An arginine, flanked on its helix by a tryptophan and a glutamine, marks one end of a largely hydrophobic site on this target, a winged helix-turn-helix transcriptional regulator from Actinomycetes. The binder was a three-helix miniprotein of 64 residues. All structures and binding outcomes here were computed, and none was measured.

Target: MAPTGRLRVIGLSSSMLTTRLRTLVDNGILTKRVYQERPVRHEYVLTDFGRSLRPILVAMAAWRNEQLAPSERAMVLVDTDTGREVEPVTVDPVTGLSVSDPRFAFRSGPAAGEQMRARYADPGRPA

Starting binder: MTVEELAKITRETLRLLVKSSRGTITKKEGEELDNKLAELMDAYDDIDVLDNLIKAFRQVMKEM

A model of the two together, with the target as the first chain:
């Protein structure tokens, strides 16, 4: 689905659809949003959390494909508007650099306990 | 598809990805890996399955 992540529902009964959508909203995966005011119409949209798994799956598939010649790839990501094959990358949006760039390193976060803080006391120390 | 079925697919996908990265994967296992990756993408796109897929990933990650 396009960047909005709008959910299309096919083949569900009305009561099954309502139950499934309620569960997804209750679990923070979807949110209900007004998209038209006259008359008022609603759609179900993925939350940031609901969208968060797809990039992980895409990265797994991309890593598999990097291990293959282009002619050996069974499943490829494409831009459905153009048919262009996409090479997905994870980037820092501030710098535009791949997160694989050596300028990026892990550090202790706010929730770090003593062991984690000791791990990152010397930023040059390997993981 | 149940949480447990999806968790089994997720675990096997990860195992096969490791084999792929080490260069020890067979042609048959590579086909299995590609099919399992596609199954996970299909599960993500299926409203009946998406919640269970997320739960399965959480379960597998907790086991690691």
């Amino acid at each position: 689905m396009a960047p909005t992540g709008r959910l299309r529902v096919i083949g569900l009964s009305s009561s099954m659809l309502t139950t499934r959508l309620r569960t997804l909203v209750d679990n923070g995966i979807l949110t209900k949003r007004v998209y038209q005011e006259r008359p008022v119409r609603h759609e179900y949209v993925l939350t940031d959390f609901g969208r968060s798994l797809r990039p992980i799956l895409v990265a797994m598939a991309a890593w598999r494909n990097e291990q293959l010649a282009p002619s050996e790839r069974a499943m490829v990501l494409v831009d459905t508007d153009t048919g262009r094959e996409v090479e997905p990358v994870t980037v820092d949006p501030v710098t535009g650099l791949s997160v694989s760039d050596p300028r990026f390193a892990f550090r202790s976060g706010p929730a770090a306990g003593e062991q984690m803080r000791a791990r990152y006391a010397d930023p040059g120390r390997p993981a | 598809m149940t949480v447990e079925e999806l968790a089994k697919i997720t675990r096997e996908t990860l195992r096969l990805l490791v084999k792929s990265s080490r260069g020890t994967i067979t042609k048959k296992e590579g086909e299995e890996l590609d099919n399992k990756l596609a199954e996970l993408m299909d599960a993500y796109d299926d409203i009946d399955v998406l919640d269970n897929l997320i739960k399965a990933f959480r379960q597998v990650m907790k086991e690691m």

That arginine, the target's R64, was surrounded by the binder's L17, S20, G30, L33, D34 and L37. The binder's second and third helices covered the target's L53, L57 and M60 and reached toward its I29 and F49. Each step was compared with the reference, the best design so far.

The first step combined L14→M, S20→L, M41→E and Y44→D. L14 had grazed the target's M60, S20 had hydrogen-bonded to its R64 and Q67, and M41 and Y44 had lain against its R54 and L57. In the model, the binder appeared worse at binding, with no reliable pose. Carboxylates beside the target's leucines may have been costly, though no mutation was isolated.

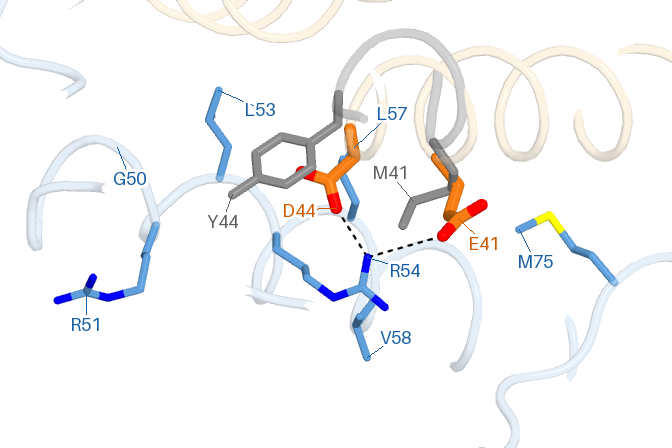
Y44→D and M41→E near the target's L53, R54 and L57, with old side chains gray, new ones orange and target residues blue. In every panel, a dashed line is a polar contact in that particular model; the discussion ignores those that don't recur across predictions.

Next came L17→R, D48→E and R58→K. L17 had packed against the target's M60, W63 and R64, D48 had formed a salt bridge with its R20, and R58 had rested on its F49. Predicted binding declined, and the placement became uncertain. Two mutations were conservative, so suspicion fell on the new arginine, a positive charge in a greasy spot beside the target's R64.

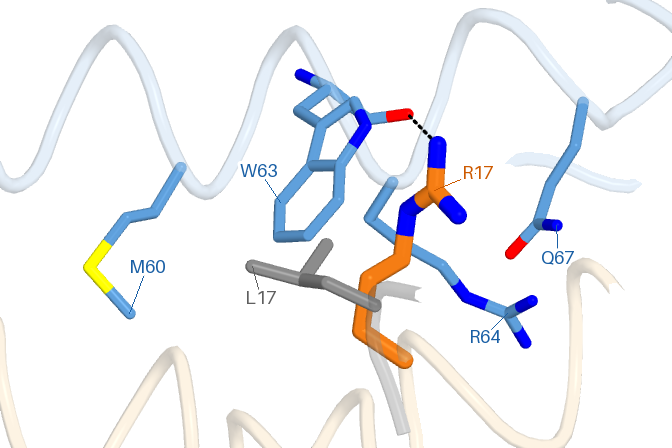
L17→R beside the target's M60, W63, R64 and Q67.

S20→E and D48→A altered the binder's partners for the target's R64 and Q67 at one end and R20 at the other. The computed verdict was unfavorable, without a dependable pose. Alanine cannot form a salt bridge, and glutamate evidently did not compensate.

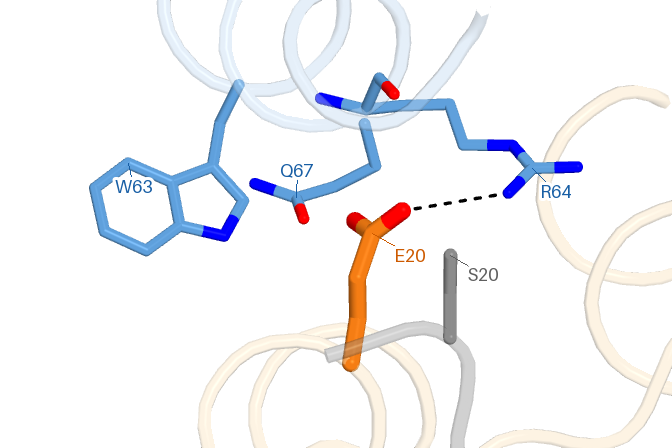
S20→E beside the target's W63, R64 and Q67.

The fourth step made I9→L, Y44→F, D48→A and L50→A. I9 had no steady contact, but Y44 had hydrogen-bonded to the backbone of the target's G50, D48 had paired with its R20, and L50 had touched its I29. The variant was predicted to bind far worse and could not be placed with confidence. Removing a hydroxyl, a charge and hydrophobic bulk together probably stripped too many anchors.

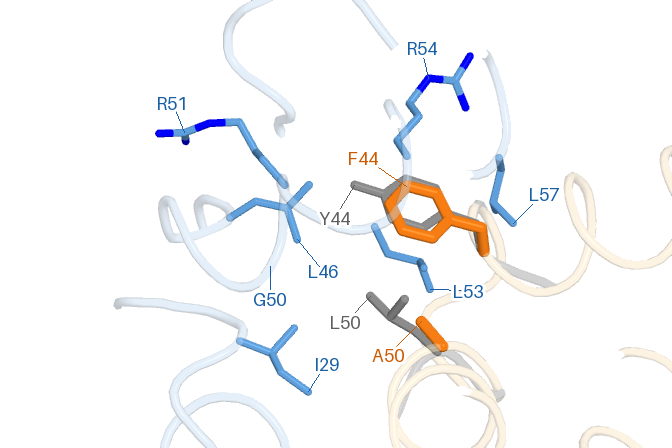
Y44→F and L50→A, overlaid on the reference pose near the target's I29, G50 and L53.

I54→F, in the binder's third helix, changed a residue that had packed against the target's I29 and F49. Modelled binding improved, and this became the reference. The ring kept both partners and added the target's G50 and L53, while the binder's L50 gained the target's L24. Phenylalanine probably filled space that isoleucine had left empty.

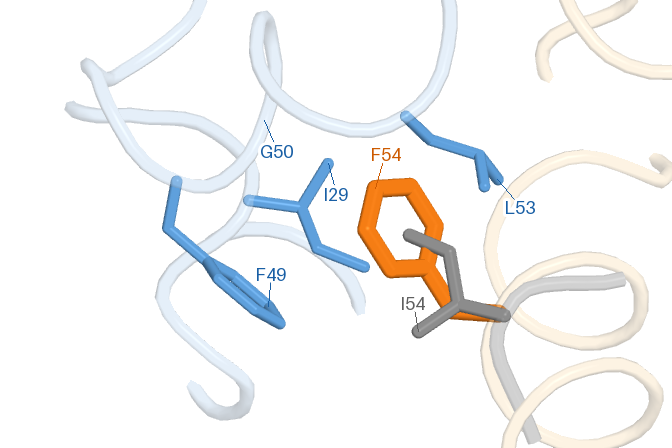
I54→F among the target's I29, F49, G50 and L53.

L50→R, F54→Y and F57→I followed. L50 had touched the target's L24 and I29, F54 had occupied the pocket just described, and F57 had covered the target's L53, L57 and M60. The predicted verdict was strongly unfavorable, and no convincing pose emerged. A charge, a hydroxyl or a smaller side chain could each have upset this nonpolar surface.

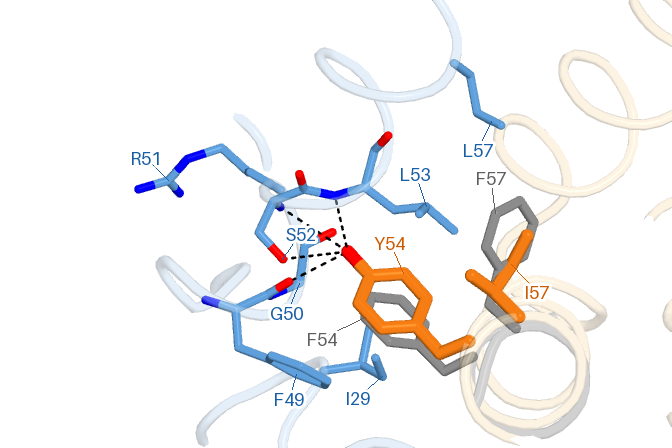
F54→Y and F57→I near the target's I29, F49, L53 and L57.

The seventh step paired M41→F with D51→L. M41 had lain on the target's R54 and L57, while D51 had touched its T23 and I29 and hydrogen-bonded to its N27. In the model, the binder came out better at binding, and both mutations were kept. F41 spread across the target's L57, V58, A61 and M75, and L51 packed against its N27. Wider hydrophobic coverage probably outweighed the lost hydrogen bond, though either mutation could have contributed.

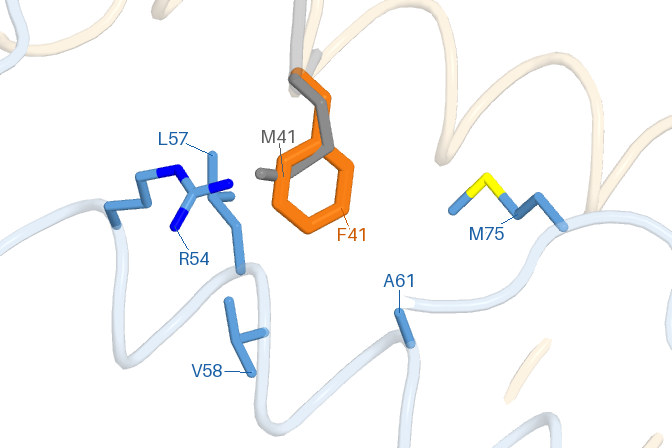
M41→F near the target's R54, L57, V58, A61 and M75.

Of V18→G, D46→N and L50→I, only the last affected a steady contact, as L50 had lain against the target's L24 and I29. Predicted binding rose, and all three entered the reference. I50 touched only the target's L24, and the other two still made no lasting contact, so the contacts did not explain the gain.

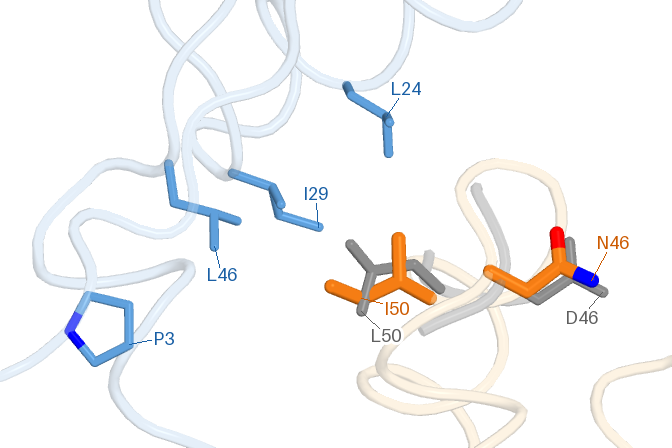
L50→I and D46→N near the target's L24, I29 and L46.

L33→V and L51→A shortened two leucines, the first on the target's R64 and the second by then on its N27 and I29. The computed verdict was unfavorable. V33 still reached the arginine, but A51 merely brushed the target's L24 and I29, and the binder's L37 lost the target's M75.

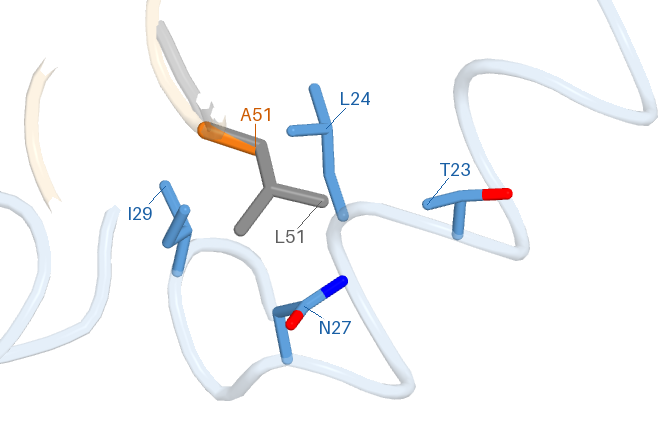
L51→A near the target's T23, L24, N27 and I29.

L33→V was then made alone, again trimming the leucine on the target's R64. It appeared to leave modelled binding no better or worse, and the reference stood. Valine kept that contact, and the binder's L37 again lost the target's M75. The previous decline therefore probably came from A51 being too small.

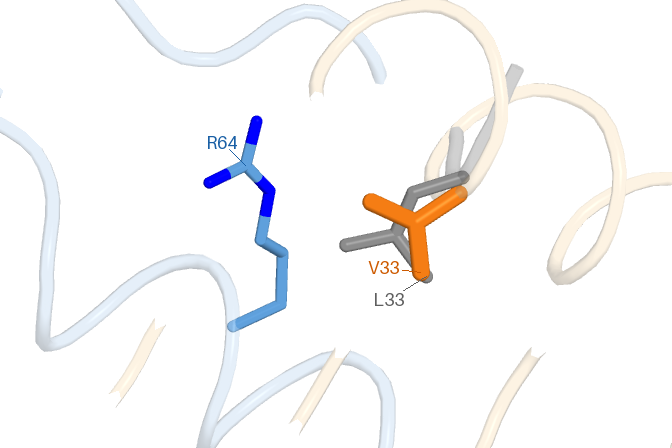
L33→V beside the target's R64.

The eleventh step brought L17→Y, L33→F, Y44→E and L53→A. L17 and L33 had flanked the target's R64, while the binder's Y44 and L53 had both touched the target's L53. Predicted binding fell sharply, leaving no trustworthy pose. Crowding around the arginine and lost packing in the middle of the site were both plausible causes.

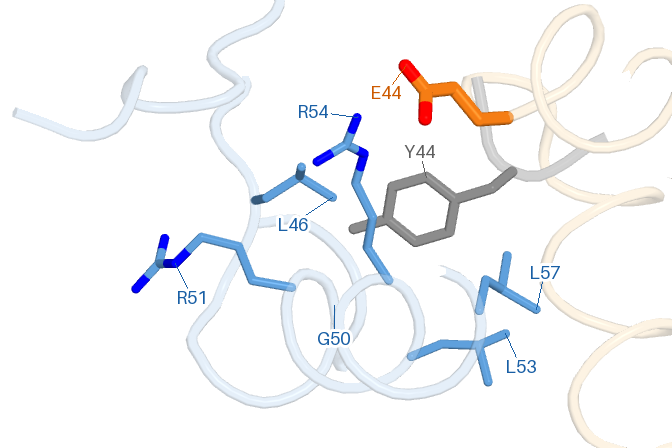
Y44→E, overlaid on the reference pose near the target's G50, L53, R54 and L57.

L14→M, D34→F and F41→Y came together. L14 had skimmed the target's M60, D34 had formed a salt bridge with its R64, and F41 had covered the patch around its V58. The computed verdict was strongly unfavorable, with the pose unresolved. Losing the salt bridge was a likely cause, though a hydroxyl on that nonpolar patch may also have hurt.

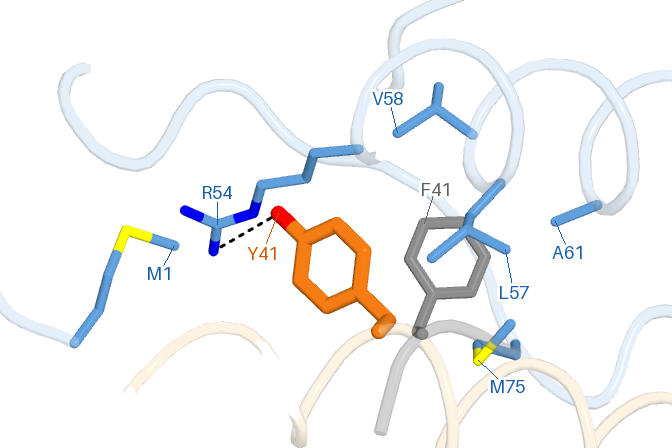
F41→Y near the target's L57, V58, A61 and M75.

F57→V shrank the ring that had sat on the target's L53, L57 and M60. This single mutation left the binder far worse at binding in the model, with no credible placement. Valine probably could not fill the ring's space, which fitted the earlier decline in the step containing F57→I.

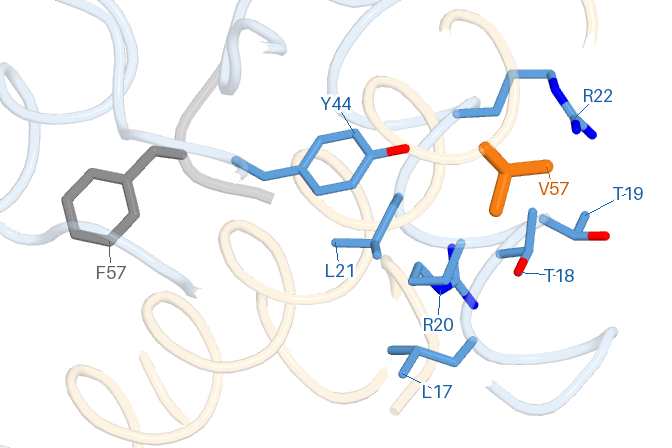
F57→V, overlaid on the reference pose, with the target's L17, R20 and L21 among the residues drawn.

The fourteenth step made S20→Q, K36→A, E39→I and V49→S. Only S20 had steady contacts, its hydrogen bonds to the target's R64 and Q67. Predicted binding improved, and all four were carried forward. Q20 hydrogen-bonded to the backbone of the target's W63 and R64 and to the arginine side chain, and packed against R64 and Q67. Its long, neutral amide can both donate and accept hydrogen bonds, unlike the leucine and glutamate tried earlier. That may explain the gain, although the other three mutations, still out of contact, could have helped indirectly.

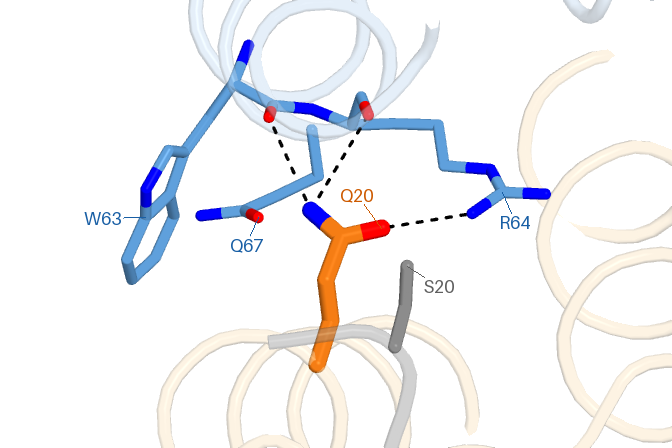
S20→Q beside the target's W63, R64 and Q67.

L14→Q, E31→D and D34→E were next. L14 and E31 had only grazed the target's M60 and R64, respectively, whereas D34 had paired with R64 and touched A74. The modelled verdict was strongly unfavorable, and the pose was in doubt. The salt bridge may need aspartate's exact reach, or a polar residue at 14 may have disturbed the binder's own packing.

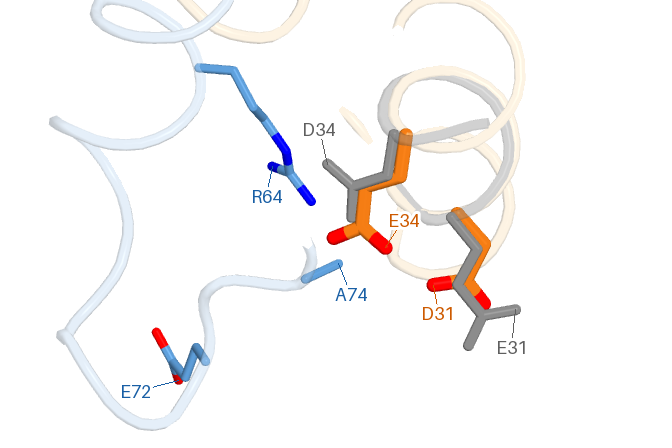
D34→E and E31→D, overlaid on the reference pose near the target's R64, E72 and A74.

A38→K and L51→V changed an alanine that just reached the target's M75 and a leucine on its N27 and I29. In the model, binding appeared about the same, so neither was kept. K38 remained peripheral, while V51 held both contacts and added the target's L24. Valine seemed large enough where alanine had not been.

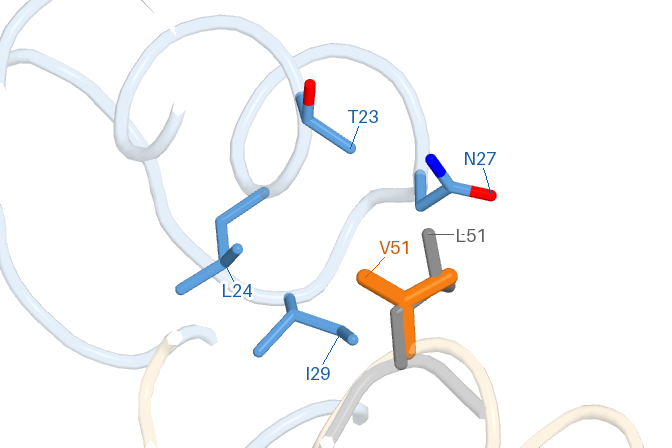
L51→V near the target's T23, L24, N27 and I29.

L33→Y enlarged the leucine lying against the target's R64. Predicted binding dropped steeply. Y33 gained a hydrogen bond to the backbone of the target's M60, and the binder's L37 picked up the target's M75. However, the binder's L17 and L37 both lost the arginine, and its Y44 lost the target's L57. The ring probably displaced its neighbors, costing more than the new bond returned.

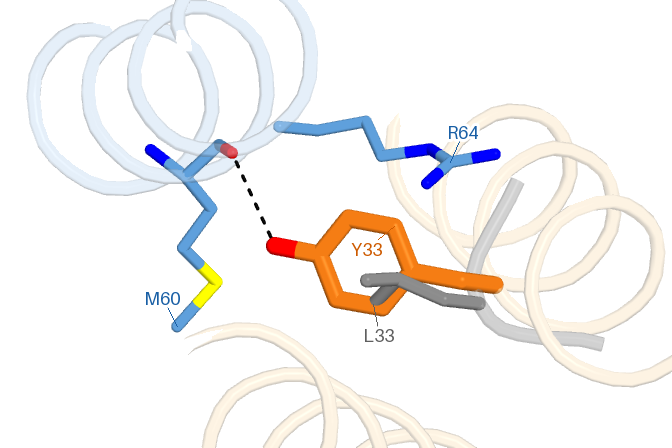
L33→Y beside the target's M60 and R64.

The best design was the one from the fourteenth step, predicted to bind far better than the start, with a confidently modelled interface. It carried V18→G, S20→Q, K36→A, E39→I, M41→F, D46→N, V49→S, L50→I, D51→L and I54→F.

Final binder: MTVEELAKITRETLRLLGKQSRGTITKKEGEELDNALAILFDAYDNIDSILNLFKAFRQVMKEM

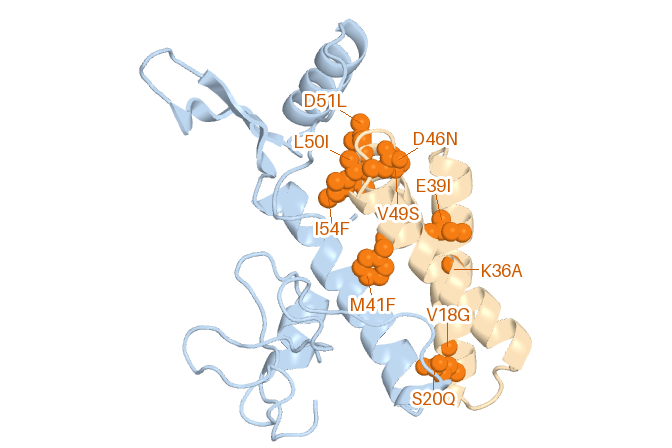
The final complex, with the target pale blue, the binder pale orange and side chains that differ from the start as orange spheres.

The predictions favored a binder that enclosed the target's R64 without crowding it, using glutamine at binder position 20, aspartate at 34, leucines at 17 and 37, and leucine or valine at 33. Across the hydrophobic stretch they favored phenylalanines at binder positions 41, 54 and 57, the last two supported by single mutations, with isoleucine at 50 and leucine or valine at 51. The binder's Y44 and D48, anchoring it to the target's G50 backbone and R20, seemed worth keeping, although neither was changed alone.

The models argued most clearly against tyrosine at binder position 33, valine at 57 and alanine at 51. Less directly, they disfavored charges at 17, 41, 44 and 50, hydroxyls on the rings at 41 and 54, and replacing either salt-bridging aspartate, even with glutamate.